How does a small protein grip a surface crowded with positive charge? The site here, on arsenate reductase, is rich in arginines and lysines, whose charged tips attract acidic groups and whose long stems offer some nonpolar surface. The binder is a 67-residue helical minibinder. All the structures come from modelling, and all effects on binding are predicted from them rather than measured.

Target: MYKIIHNPRCRKSREALKILHEKKIKIQVLEYLKEPLTKNQFTEIISLLSDYDIERVLRKNELVYKEKYKNKVLNKEELVDAIYNHPILIERPIVFNEKVAIIARPAENILDLLKQ

Starting binder: SNKEIYNALLDIIEELVDMMTDIDEIVERLRRSGKGYRREIRELKKIKAEIDKLRLEAQELAKFYEN

Substitutions always refer to the binder. Its first helix lies along the target's Arg9, Arg11, Lys12 and neighbouring arginines, its second meets the target's Leu63 and Lys66, and both reach the target's Asn61.

Q: Binder Asp18 forms salt bridges with target Arg59 and Arg105, and binder Lys48 hydrogen-bonds to target Asn61. Good or bad for predicted binding: aspartate 18 to glutamate with lysine 48 to proline?

A: Good, and both are carried forward. Glu18 keeps the salt bridges and adds target Lys12, while Pro48 makes no lasting contact. Glutamate's longer reach probably explains the gain, though neither substitution is tested alone.

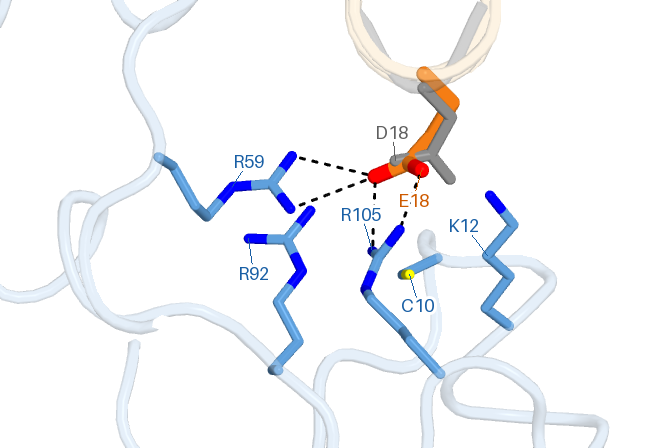
Aspartate 18 to glutamate, with the old side chain gray, the new one orange, and target Cys10, Lys12, Arg59, Arg92 and Arg105 blue. The close-ups each come from a single predicted structure, whose polar contacts are dashed; the text goes by what most predictions agree on, which may be fewer bonds.

Q: Binder Arg38, in the second helix, has no stable contact with the target. Would the arginine 38 to serine variant be expected to bind less well than the best design so far?

A: No, about as well, and it is not kept. Serine also stays clear of the target.

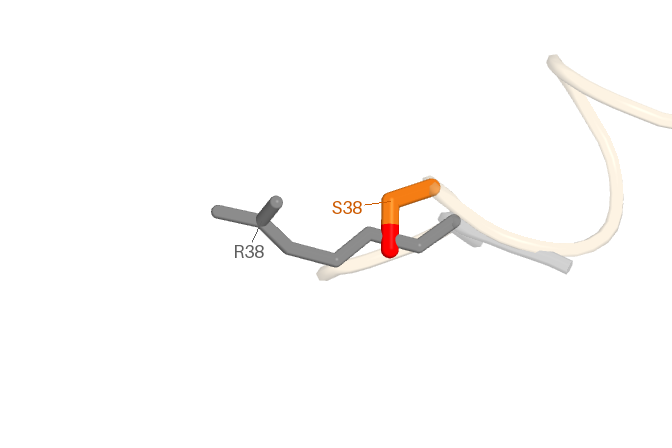
Arginine 38 to serine, with no target residue near enough to draw.

Q: Binder Ala49 also sits outside the interface. Would alanine 49 to lysine make predicted binding weaker or stronger?

A: Probably neither, so alanine stays. The lysine finds no partner, and its charge seems too remote to matter.

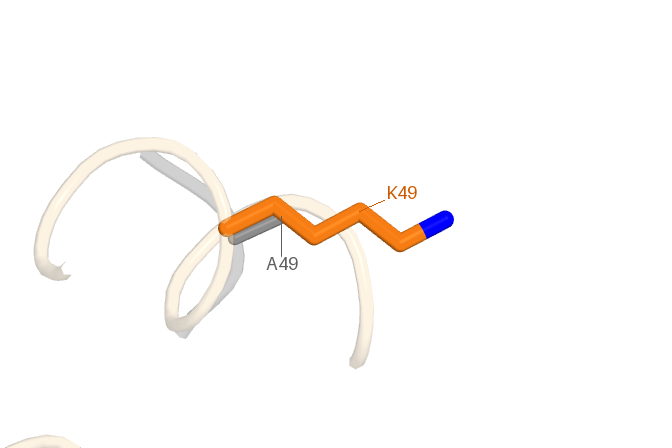
Alanine 49 to lysine, with no target residue in range.

Q: Binder Glu14 rests against target Arg9 and Cys10 and pairs with Arg59 and Arg92. Binder Glu15 pairs with target Arg11, and Met20 lies against target Asn61. How do glutamate 14 to arginine, glutamate 15 to aspartate and methionine 20 to glutamate together change predicted binding?

A: They erode it severely and are discarded. No reliable bound arrangement emerges, so new contacts cannot be described. An arginine among the target's arginines plausibly causes repulsion, but the other substitutions may share the blame.

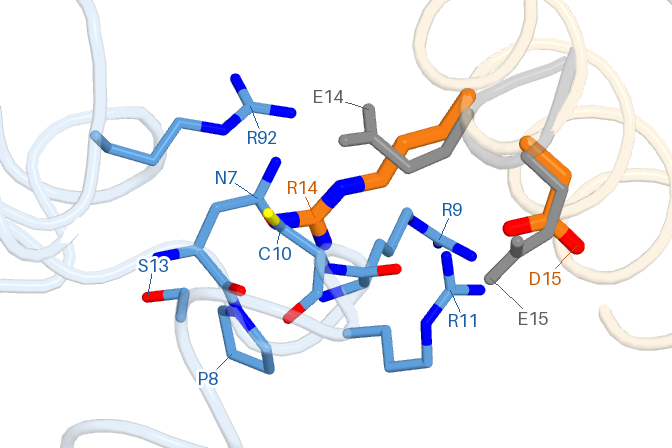
Glutamate 14 to arginine and glutamate 15 to aspartate, laid onto the earlier design's pose near target Arg9, Cys10, Arg11 and Arg92.

Q: Binder Gln59 leans on target Leu63, while Pro48 and Ala62 hold nothing. Does a variant combining proline 48 to lysine, glutamine 59 to histidine and alanine 62 to lysine show enhanced predicted affinity?

A: Yes, and it becomes the best design so far. Lys48 regains its hydrogen bond to target Asn61, His59 lies against Leu63, and Lys62 has no steady partner. The restored bond, the flat histidine ring or removing a proline from the helix could each help.

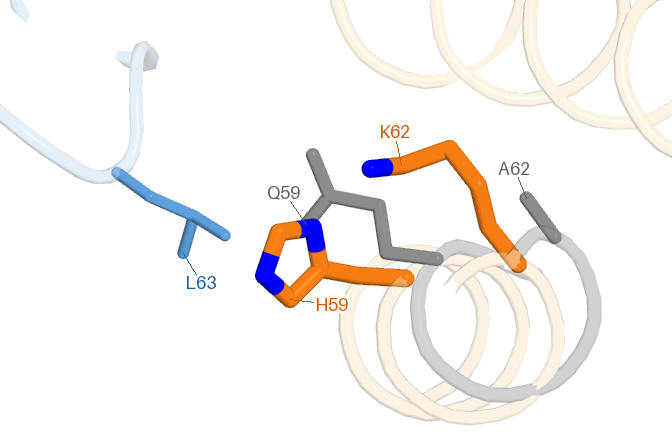
Glutamine 59 to histidine and alanine 62 to lysine, with target Leu63.

Q: Binder Leu54 does not engage the target. Is leucine 54 to isoleucine good or bad for modelled binding?

A: Neither, and leucine remains. Isoleucine is similarly nonpolar and likewise makes no steady target contact.

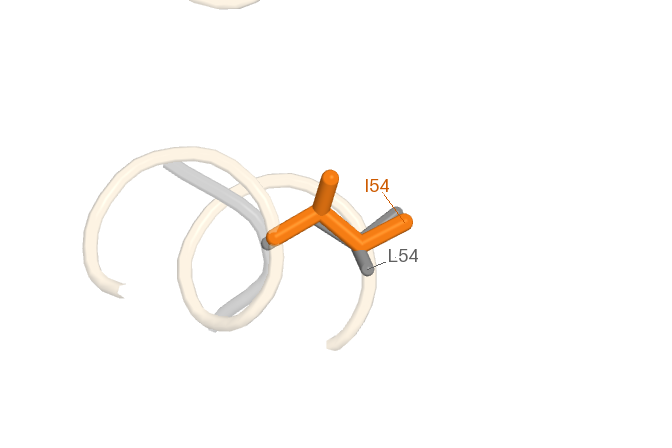
Leucine 54 to isoleucine, with no target residue close enough to show.

Q: Binder Glu15 pairs with target Arg11, and Met20 touches target Asn61. With glutamate 15 to aspartate and methionine 20 to asparagine, would predicted binding fall below the best design so far?

A: Yes, far below, so both are dropped. The shorter Asp15 loses Arg11. Asn20 still touches Asn61, but binder Arg55 loses its hydrogen bond to that residue's backbone. Binder Glu14 picks up target Arg59, apparently without compensating. Either substitution could be responsible.

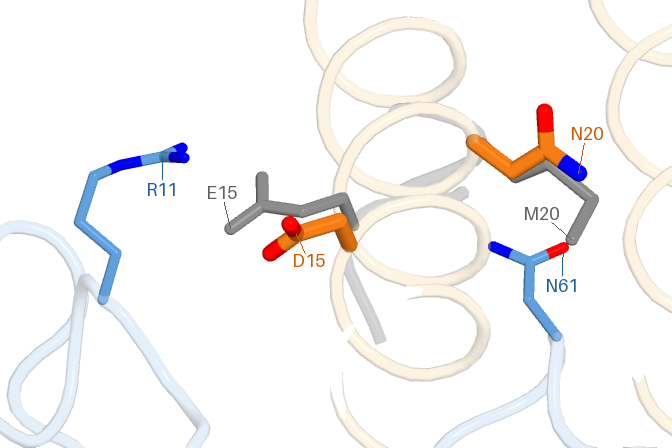
Methionine 20 to asparagine and glutamate 15 to aspartate, with target Arg11 and Asn61.

Q: Binder Met20 touches target Asn61, and Glu25 grazes target Lys12. Binder Arg55 bonds to the backbone of Asn61 and lies on Leu63, close to the like-charged Lys66. Would methionine 20 to valine, glutamate 25 to aspartate and arginine 55 to lysine give weaker or stronger predicted binding?

A: Weaker, most likely, and none is kept. Val20 still meets Asn61, and Asp25 loses touch. Lys55 keeps the backbone bond and the nearby like charge but leaves Leu63. Binder Leu56 also leaves Leu63, and Lys48 releases Asn61. These losses may outweigh new contacts from binder Glu14 to target Arg59 and Val17 to target Glu62.

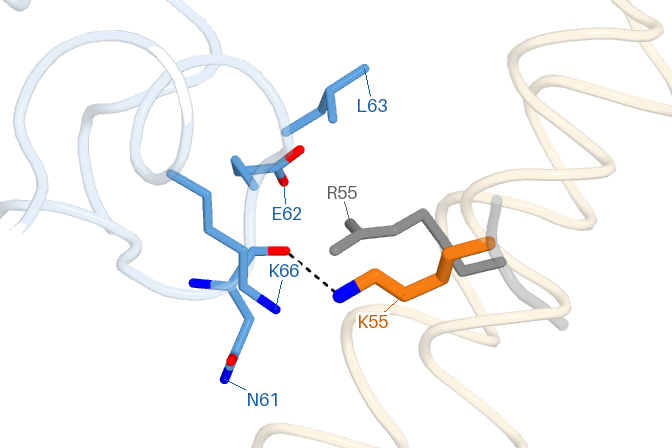
Arginine 55 to lysine, with target Asn61, Glu62, Leu63 and Lys66.

Q: Binder Leu10 nestles against target Arg9. What does leucine 10 to methionine do to predicted binding?

A: It leaves binding about as is, and is not adopted. Methionine makes the same contact, presumably because another long nonpolar chain suits the arginine's stem.

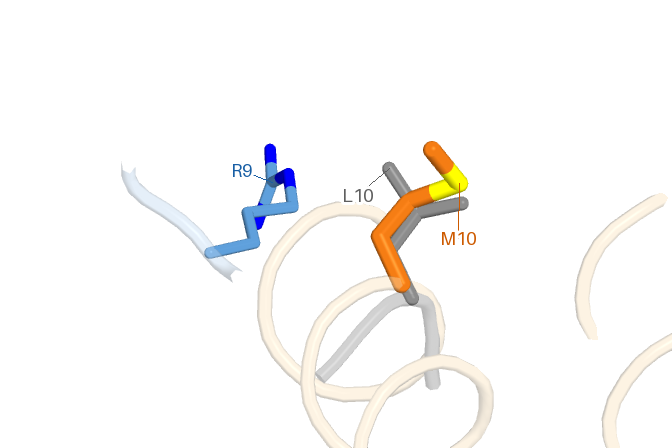
Leucine 10 to methionine, with target Arg9.

Q: Binder Leu10 and Leu56 rest on target Arg9 and Leu63 respectively, and Asp52 pairs with target Lys66. Do leucine 10 to isoleucine, aspartate 52 to serine and leucine 56 to asparagine enhance computed affinity?

A: No, they diminish it and are set aside. Ile10 still meets Arg9, while binder Glu14 trades its packing there for a hydrogen bond to target Asn7. Ser52 offers Lys66 only a hydrogen bond, and Asn56 scarcely reaches Leu63. Losing charge pairing and nonpolar contact together probably hurts.

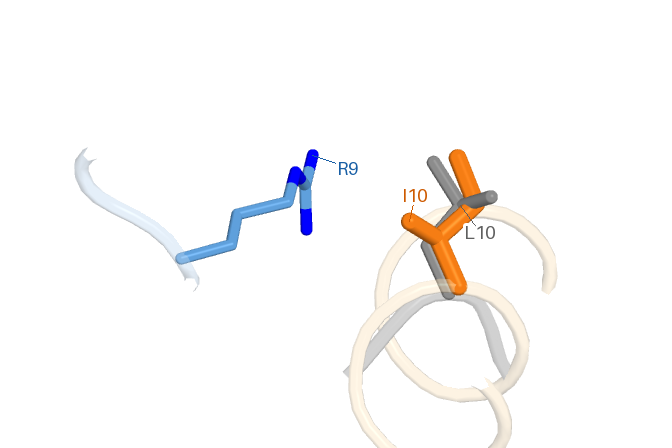
Leucine 10 to isoleucine, with target Arg9.

Q: Binder Glu15 makes a salt bridge to target Arg11. Good or bad for predicted binding: glutamate 15 to proline?

A: Neither, so glutamate stays, although proline often disturbs helices. The bridge goes, as does binder Asn7's backbone bond to target Arg9, while binder Glu14 gains target Asn7 and Glu25 pairs with target Lys12. The Arg11 bridge seems replaceable, which casts suspicion on position 20 in the earlier variants carrying Asp15.

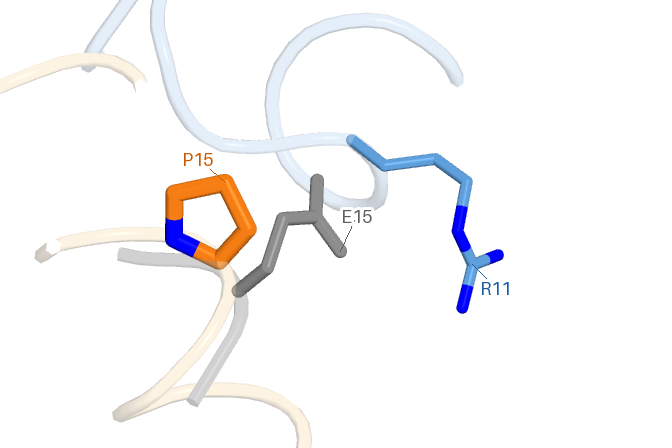
Glutamate 15 to proline, with target Arg11.

Q: Binder Leu10 sits against target Arg9, and Glu25 brushes target Lys12. Would leucine 10 to histidine with glutamate 25 to asparagine be expected to bind less well than the best design so far?

A: Yes, less well, and neither is retained. His10 still touches Arg9, but Asn25 has no partner. Binder Asn7 loses a hydrogen bond to Arg9, Glu14 no longer rests on it, and Val17 slips off target Asn61. The more polar ring may fit poorly here, though its effect is not isolated.

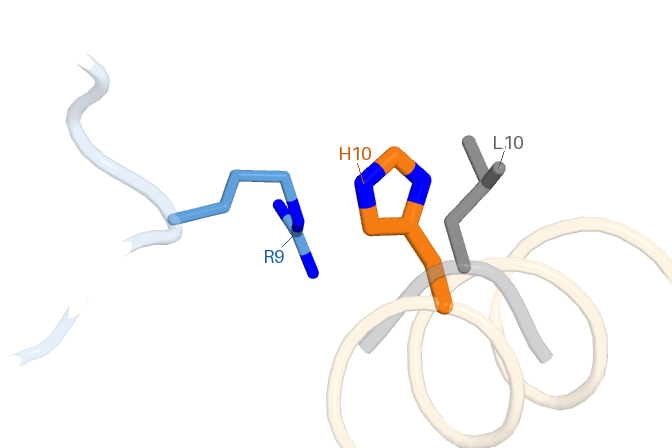
Leucine 10 to histidine, with target Arg9.

Q: Binder Asn7 hydrogen-bonds to target Arg9, partly through backbone. Would asparagine 7 to serine weaken or strengthen modelled binding?

A: Probably neither, and asparagine stays. Serine preserves the bonding, and binder Glu14 gains a bridge to target Arg59. Either small polar residue seems adequate.

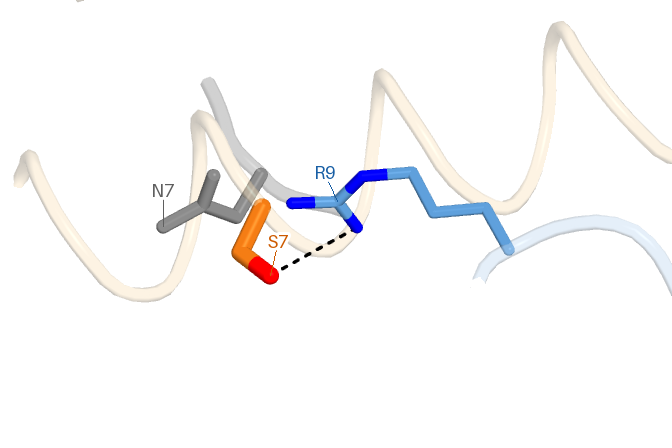
Asparagine 7 to serine, with target Arg9.

Q: Binder Asp11 forms a salt bridge with target Arg9. How does aspartate 11 to asparagine change predicted binding?

A: Hardly at all, so it is not taken up. Asparagine hydrogen-bonds to the same arginine, suggesting that a neutral acceptor suffices.

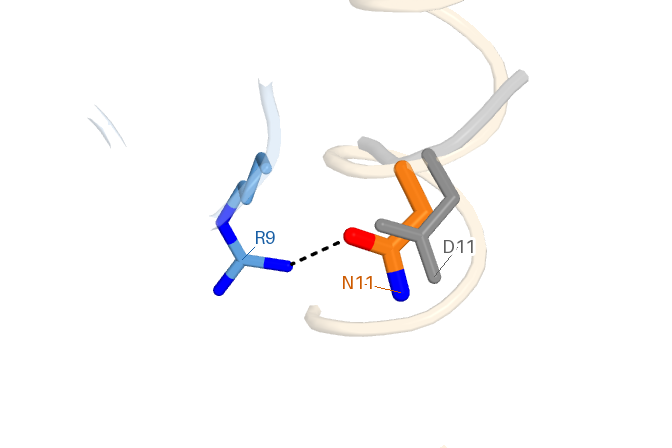
Aspartate 11 to asparagine, with target Arg9.

Q: Binder Glu25 only just reaches target Lys12. Does glutamate 25 to aspartate, by itself, enhance predicted affinity?

A: No, it is comparable, and glutamate remains. The shorter acid loses an already marginal contact. This points to position 20 or 55 as the trouble in the earlier variant containing Asp25.

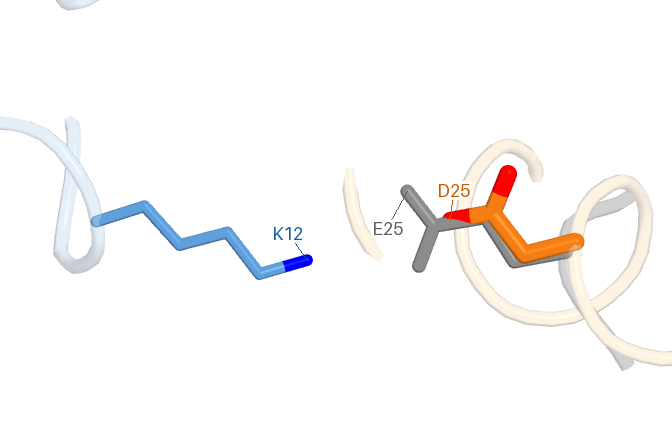
Glutamate 25 to aspartate, with target Lys12.

Q: Binder Glu14 lies against target Arg9 and Cys10 and pairs with Arg92. Is glutamate 14 to isoleucine good or bad for predicted binding?

A: Good, making this the best design so far. Ile14 keeps the packing, and binder Glu18 takes over Arg92. Binder Asn7 loses its backbone bond to Arg9 but now rests against it. A nonpolar side chain probably fits this spot without the cost of stripping water from a charge.

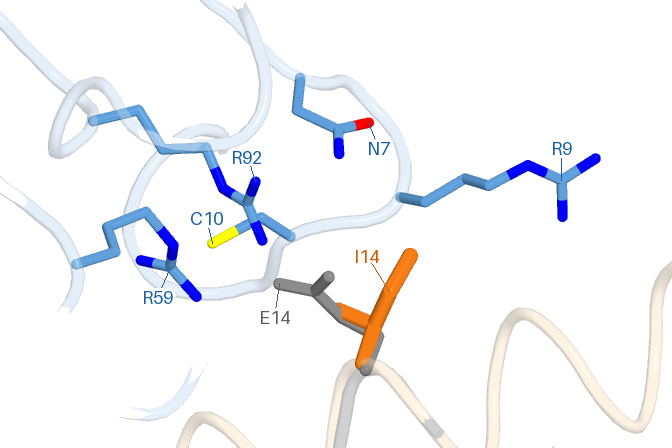
Glutamate 14 to isoleucine, with target Asn7, Arg9, Cys10, Arg59 and Arg92.

Q: Binder Val17 presses against target Asn61. Would the valine 17 to serine variant be expected to bind less well than the best design so far?

A: Yes, much less well, so valine stays. Ser17 merely grazes target Arg59. Binder Thr21 loses its bond to Asn61, Arg55 leaves target Leu63, and Asn7 stops resting on target Arg9. Valine's nonpolar bulk appears to seat the helix and support these other contacts.

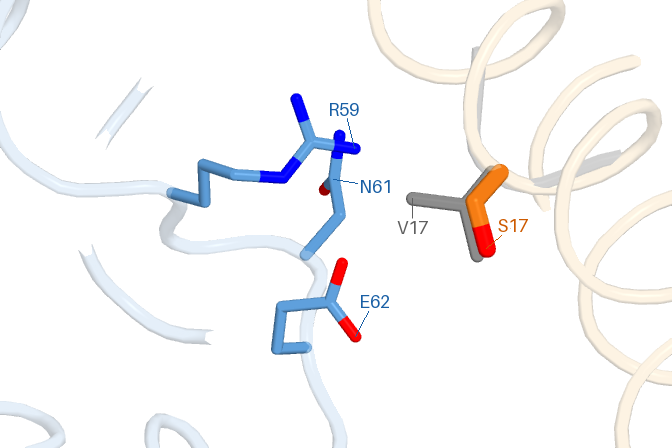
Valine 17 to serine, with target Arg59, Asn61 and Glu62.

Q: Binder Leu10 covers part of target Arg9, while Arg55 holds the backbone of target Asn61 and lies on Leu63 near Lys66. Would leucine 10 to alanine with arginine 55 to methionine give weaker or stronger predicted binding?

A: Far weaker, and both are rejected. Neither new residue holds the target, and the binder shifts position. Binder Asn7 loses hydrogen bonding and packing with Arg9, and Glu18 loses target Lys12. Removing supports from both helices probably outweighs any relief of repulsion near Lys66.

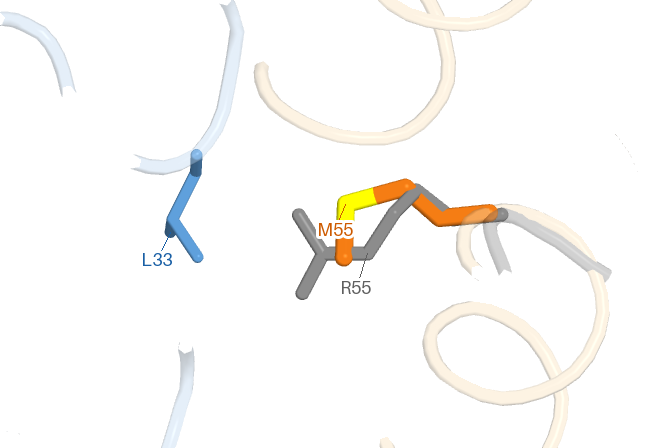
Arginine 55 to methionine, with the old binder laid onto the new pose and target Leu33 shown.

The best design overall carries aspartate 18 to glutamate, glutamine 59 to histidine, alanine 62 to lysine and glutamate 14 to isoleucine, with Lys48 restored. It is predicted to bind far better than the starting binder, through a confidently modelled interface.

Final binder: SNKEIYNALLDIIIELVEMMTDIDEIVERLRRSGKGYRREIRELKKIKAEIDKLRLEAHELKKFYEN

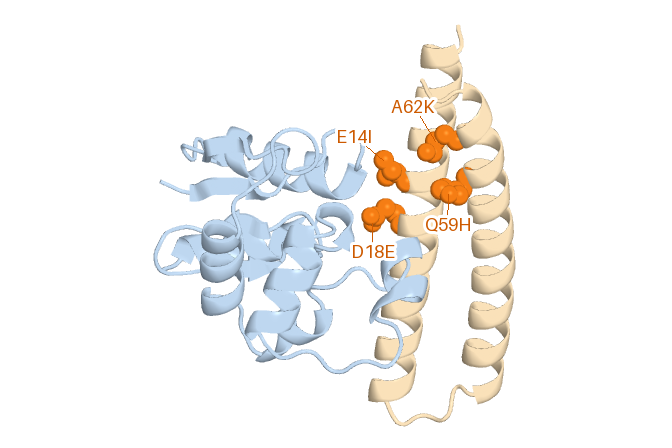
The final complex, with the target pale blue, the binder pale orange and side chains that differ from the start as orange spheres.

For this target, the predictions favor nonpolar packing backed by well-placed acids. On the binder's first helix, that means leucine or methionine at 10 against target Arg9, isoleucine at 14 against Arg9 and Cys10, and valine at 17 against Asn61. Binder Glu18 reaches target Lys12, Arg59, Arg92 and Arg105, with Asp22 also pairing with Lys12 and Glu28 with Arg56. Small polar residues suffice at binder positions 7 and 11, while 15, 25, 38, 49 and 54 tolerate the single substitutions tried.

The favored design also surrounds target Asn61 with Met20, Thr21, Asp24, Lys48 and Arg55, covers Leu63 with Arg55, Leu56 and His59, and answers Lys66 with Asp52. The clearest thing to avoid is trading Val17 for a small polar residue. On evidence from combined substitutions only, the predictions also disfavor a positive charge at 14, a tiny or polar residue at 10, replacing Met20 or Arg55, and giving up Asp52 and Leu56 together.